# Designing a minibinder for a Bordetella LprI-like domain

Target, a Bordetella lysozyme inhibitor LprI-like N-terminal domain-containing protein (possibly one domain of it): MNACEAAIGNQPRTAMQACLSSRLKNAQENLQRAYARARDELKAIDSSATPHALQALKASRESFNVFMDKECKRQGAAMLGGSGSGDVELACQVALTRWRADALRQD

Starting binder, 82 residues: MSEEIAEEIEALMKMLEAFQQMREAAREELRAVSALSGSGGSSAKQRKLRERLERMIRVAESQMESIREFLERVLEESSASS

Computed backbone of the complex, before any changes:
Amino acid sequence: MNACEAAIGNQPRTAMQACLSSRLKNAQENLQRAYARARDELKAIDSSATPHALQALKASRESFNVFMDKECKRQGAAMLGGSGSGDVELACQVALTRWRADALRQD
Amino acid sequence: MSEEIAEEIEALMKMLEAFQQMREAAREELRAVSALSGSGGSSAKQRKLRERLERMIRVAESQMESIREFLERVLEESSASS
Repeated sequence: MNACEAAIGNQPRTAMQACLSSRLKNAQENLQRAYARARDELKAIDSSATPHALQALKASRESFNVFMDKECKRQGAAMLGGSGSGDVELACQVALTRWRADALRQD
Repeated sequence: MSEEIAEEIEALMKMLEAFQQMREAAREELRAVSALSGSGGSSAKQRKLRERLERMIRVAESQMESIREFLERVLEESSASS
């Protein structure tokens, strides 16, 4: 479900891109905070497992970016052009970015 | 199945492998810490290390579960489109 549909209500559809872009920027900032906190916590442990955990965080971050880019472009392409294609891609990015940030914050 | 879907699967598999390695490293360290404690008590430092290692395992397992769910959906889509 696209939360921006509820938020813009009766506004013109061009407001959808602005709403989604704002939500994406916020979600990206939250994700970067989640990555930074996770990295700092792992460094503080300073155990033999710490290097593997840091490497896993880095590798998973890189792989997540590839996955999100491919998946959201594929969802947008399924709209076969038009203004709905860009909205679908942005909404996908918001959802996946939020999902990733939430998963990293679980503790 | 398209080249784009194959790349998505590869990315999800790399994420899964990364967290599997994290989990196994934490499990190995946890076994070593537990063996040193034996039947005696453990220090506050050892208890804190165990607690953090257990958390790393839970995080890795939660991430692996979510990645598997996404992987299953992508694989179902590739089967339906072939």

The site is a mostly helical face of the target, running from I45 and the D46–S48 loop, past A56, S60 and F67, to the charged K70, E71 and R74. Target W99 and R100 lie alongside, and the binder covers this face with two helices. All structures and binding effects here are computed, not measured. Each variant is built on the current lead, the best design so far, and compared with it.

## 1. E8L

With E8L, the binder is predicted to grip the target less well. In helix 1, E8 lies against target F67, K70 and E71 and forms a salt bridge with R74. Leucine cannot supply that charge, a plausible cause, but the variant yields no reliable pose to inspect.

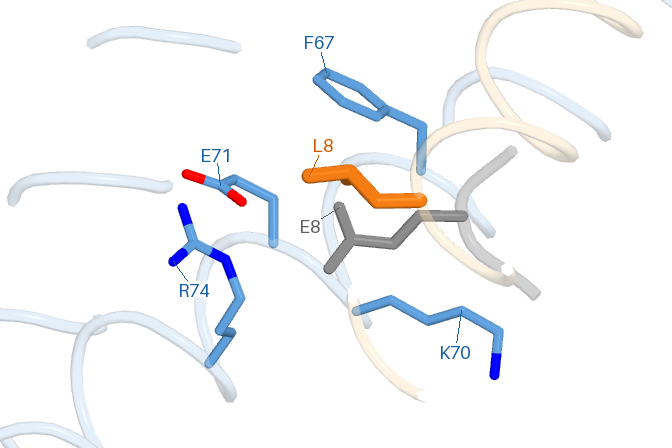
Binder E8L beside target F67, K70, E71 and R74, with the old side chain gray, the new one orange and target residues blue. In every panel, a dashed line is a polar contact in that particular model; some don't hold up in repeat predictions, and the text doesn't count them.

## 2. R52K

Against the current lead, R52K likely wins on binding. Both side chains are positive and rest against target I45 from helix 2, so the contacts do not explain the gain. K52 is carried forward.

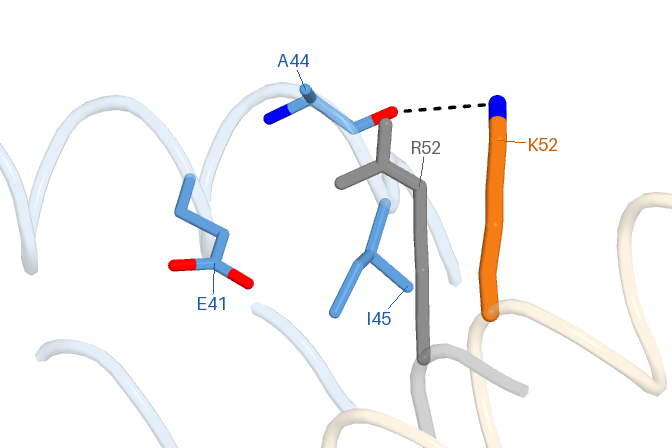
Binder R52K near target E41, A44 and I45.

## 3. M56I, S66M, E77K

M56I, S66M and E77K modify helix 2, and predicted affinity falls. I56 keeps target L42 and I45 but loses A53, while M66 gains contact with W99 and A103. K77 pairs with target E71 instead of R74, which now faces a like charge. Shorter reach at 56 or the charge reversal could be responsible.

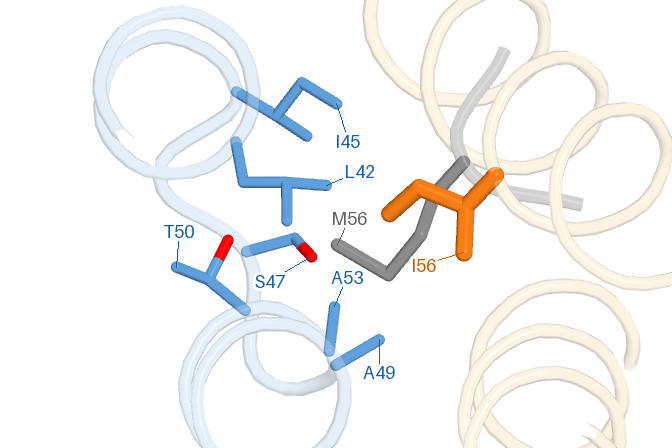
Binder M56I near target L42, I45 and A53.

## 4. I5M, E29F, R55G

The computed verdict on I5M, E29F and R55G is greatly reduced binding. In the lead, I5 grazes target R74, E29 hydrogen-bonds to the S47–A49 stretch, and R55 pairs with E41. Glycine may also weaken helix 2, but no dependable pose emerges and the effects cannot be separated.

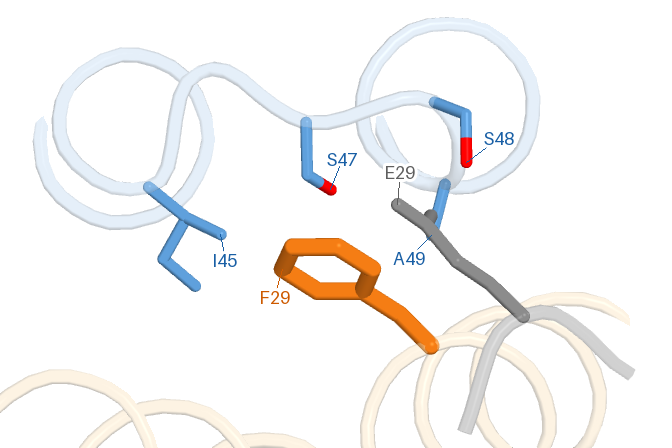
Binder E29F near target S47, S48 and A49.

## 5. E8K, M15E

Applied to the current lead, E8K and M15E strongly disfavor predicted binding. K8 pairs with target E71 but puts positive charge beside R74. E15 bonds to target S60 and R100, yet gives up methionine's contact with S63 and F64. The new polar bonds apparently do not repay the losses.

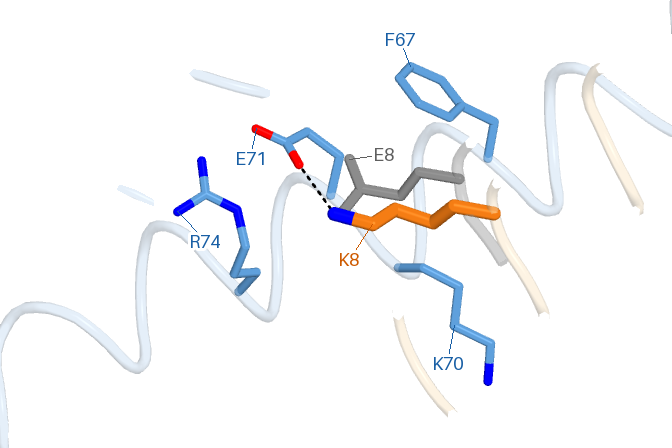
Binder E8K near target F67, K70, E71 and R74.

## 6. E8Q, Q63R, E77L

With E8Q, Q63R and E77L, the modelled grip is far weaker. Both acids that pair with target R74 disappear, as does the glutamine that hydrogen-bonds to R100 and the A103 backbone. Either loss could matter, though the complex is too uncertain to show new contacts.

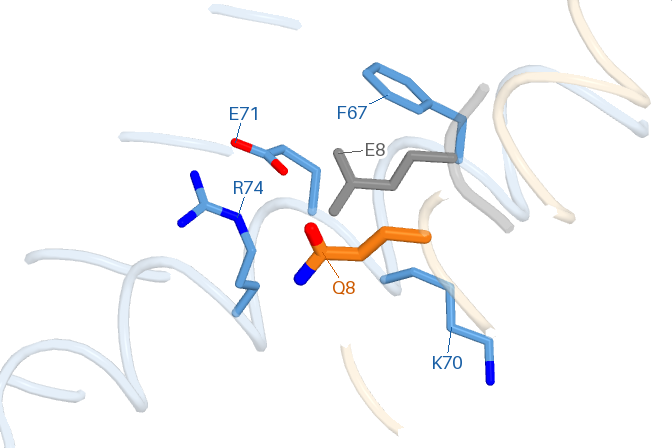
Binder E8Q near target F67, K70, E71 and R74.

## 7. F19Y, Q21K, S62R

Against the current lead, F19Y, Q21K and S62R likely win on binding by a wide margin. Y19 keeps the ring against target S60, and its hydroxyl adds hydrogen bonds to S60 and R100. K21 makes no lasting contact, and R62 only brushes target Q106 and D107. Tyrosine is the most plausible contributor, though it is not tested alone. All three are carried forward.

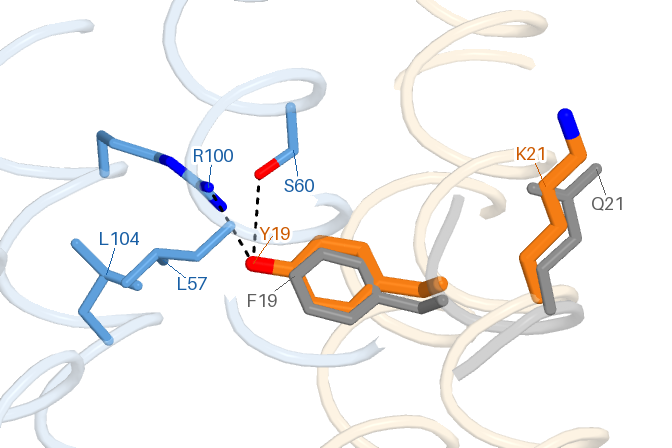
Binder F19Y and Q21K, with target L57, S60, R100 and L104.

## 8. E8D, A25G, Q63R

E8D, A25G and Q63R enter together, and predicted affinity drops sharply. D8 retains the salt bridge with target R74 but loses K70, and G25 loses A49 and H52. R63 trades hydrogen bonds to target R100 and A103 for L104 contact and a salt bridge with D107. Keeping an acid at 8 is not enough to protect this combination.

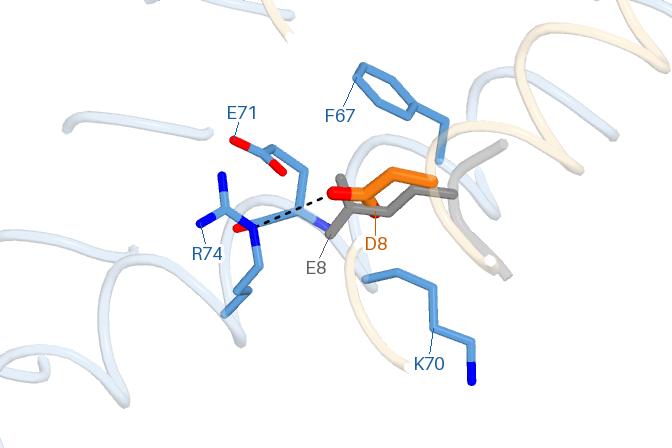
Binder E8D near target F67, K70, E71 and R74.

## 9. E29F, F70M

The computed verdict on E29F and F70M is improved binding. F29 replaces hydrogen bonds around the target loop with ring contact against S48, A49 and H52. M70 touches the same hydrophobic target residues as phenylalanine: F67, L96 and W99. Binder K52 also gains a hydrogen bond to the target D46 backbone. Both substitutions are kept, which suggests E29F alone does not explain variant 4.

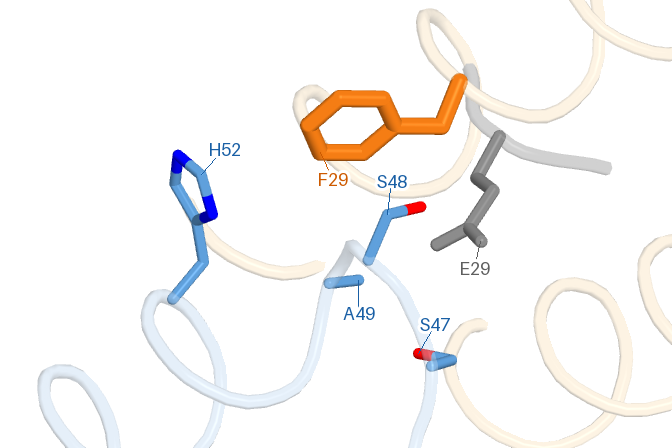
Binder E29F near target S47, S48, A49 and H52.

## 10. R55K, M56L

Applied to the current lead, R55K and M56L are predicted to be roughly binding-neutral. K55 stays against target I45. L56 keeps I45 and A49 while losing L42, T50 and A53, so methionine's full reach seems dispensable here. The lead is unchanged.

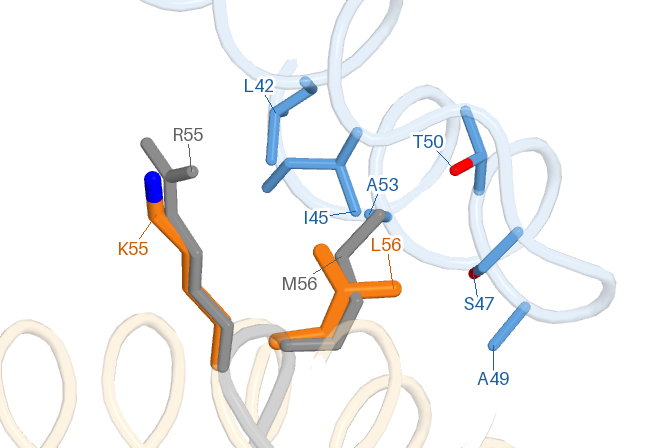
Binder M56L and R55K near target L42, I45, A49 and A53.

## 11. E8N, A18I, M56P

With E8N, A18I and M56P, the binder is expected to grip far worse. N8 hydrogen-bonds to target E71 but loses R74. I18 extends from target A56 to A59 and S60, while binder M15 and Y19 lose some contacts. P56 touches only target I45, and proline probably distorts helix 2.

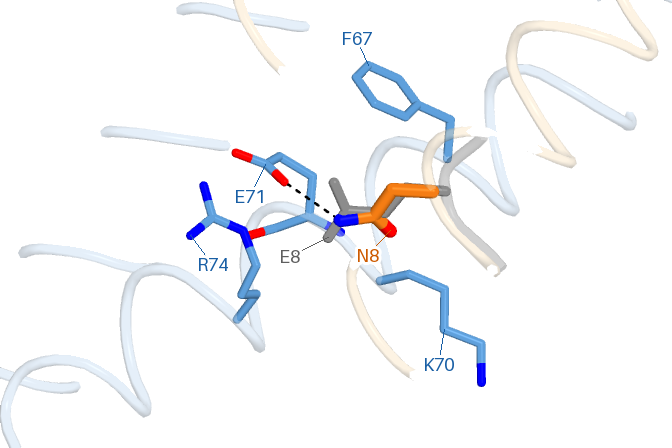
Binder E8N near target F67, K70, E71 and R74.

## 12. E7L, Y19F, E77K

Against the current lead, E7L, Y19F and E77K likely lose on binding. L7 gives up the salt bridge with target K70, F19 lacks the hydrogen bonds to S60 and R100, and K77 again swaps R74 for E71. This fits a useful hydroxyl at 19 without isolating it.

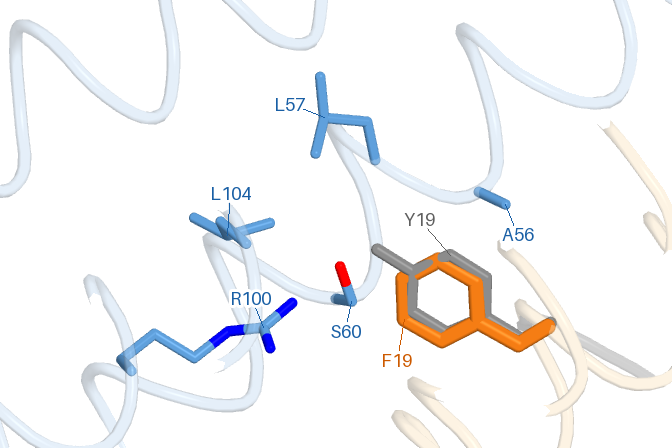
Binder Y19F near target A56, S60 and R100.

## 13. L12F, A26T

L12F and A26T alter helix 1, and computed affinity falls steeply. Position 12 still meets target F67, and 26 still just grazes A49. Binder E77 loses its salt bridge with target R74, perhaps because added bulk shifts the helices, but the local contacts explain little.

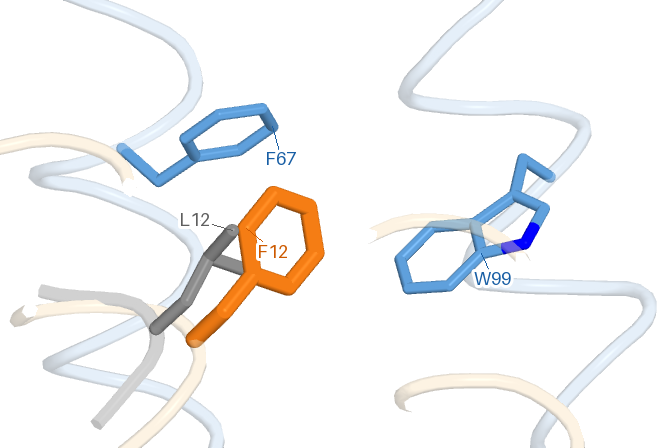
Binder L12F near target F67 and W99.

## 14. A11I, F29Y

The predicted verdict on A11I and F29Y is essentially unchanged binding. I11 adds target S63 and K70 to its contacts with V66 and F67, while binder E7 loses close contact with K70. Y29 sits much as phenylalanine does, its hydroxyl finding no partner. Neither is kept.

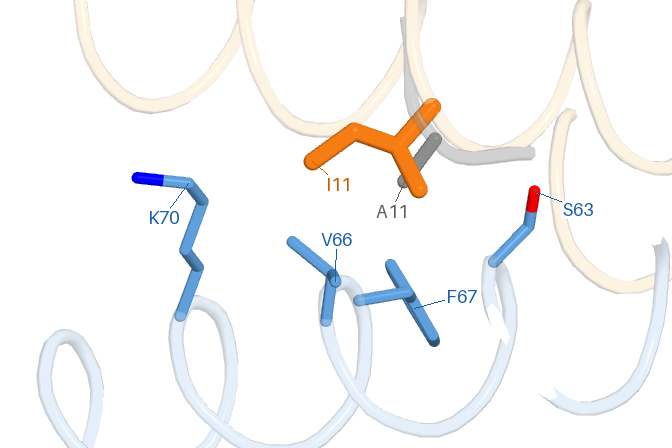
Binder A11I near target S63, V66, F67 and K70.

## 15. E8R, M70W

Applied to the current lead, E8R and M70W disfavor modelled binding. R8 pairs with target E71 but brings a like charge to R74. W70 additionally reaches target E71, while binder V74 loses target F67. Repulsion or crowding could account for the result.

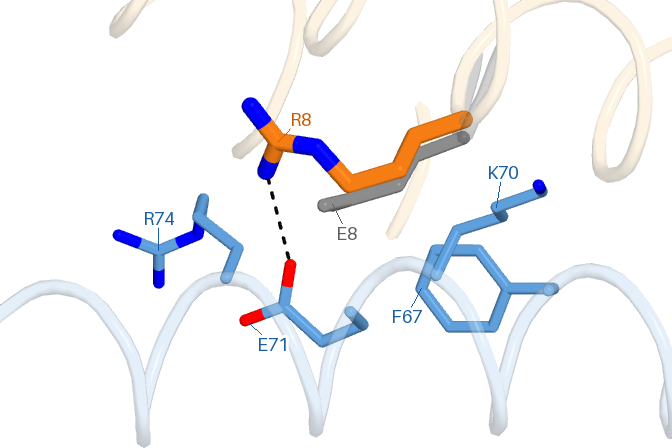
Binder E8R near target F67, K70, E71 and R74.

## 16. K14E, F29E, S79E

With K14E, F29E and S79E, the predicted grip is about the same. E14 hydrogen-bonds to target S63, and E79 stays clear of the target. E29 recovers its bonds around the loop, while binder K52 loses its bond to target D46. Position 29 seems to accept either chemistry, although other gains may mask a cost. The lead stays.

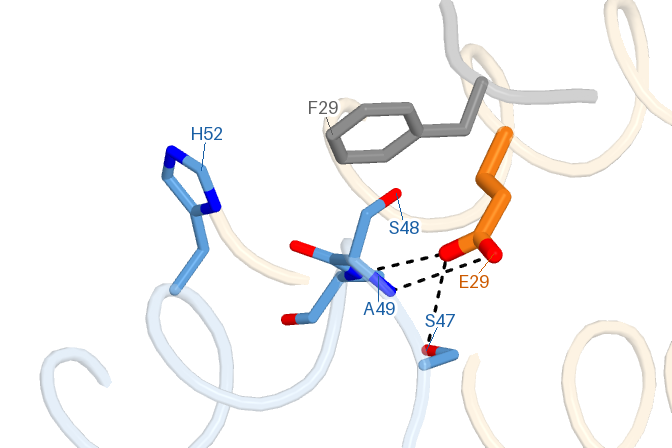
Binder F29E near target S47, S48, A49 and H52.

## Final design

The best design is variant 9, carrying F19Y, Q21K, E29F, R52K, S62R and F70M. Its interface is modelled with confidence, and it is predicted to bind far better than the start.

Final sequence: MSEEIAEEIEALMKMLEAYQKMREAAREFLRAVSALSGSGGSSAKQRKLREKLERMIRVAERQMESIREMLERVLEESSASS

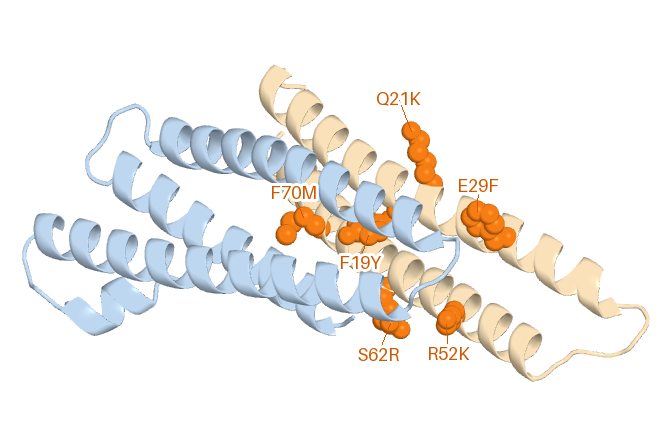
The final complex, with the target pale blue, the binder pale orange and side chains that differ from the start as orange spheres.

## What the target wants

The predictions favor a hydrophobic middle held in place by polar contacts. Binder L12, M15 and M70 cover the region around target F64, F67 and W99, while M22 meets A53 and A56. Methionine or leucine suits binder 56 against target I45, with lysine preferred to arginine at 52. Tyrosine at 19 and glutamine at 63 offer hydrogen bonds to target R100. Binder 29 accommodates an aromatic ring or glutamate, and 11 accepts alanine or isoleucine.

At the charged end, the predictions favor glutamate at binder 7, 8 and 77, facing target K70 and R74. Every variant replacing E8 fares worse, even those that pair with target E71. They also argue against glycine or proline in the contacting helices, charge at 15 or 63, and larger rings at 12 or 70, although each of these is tested only alongside other substitutions.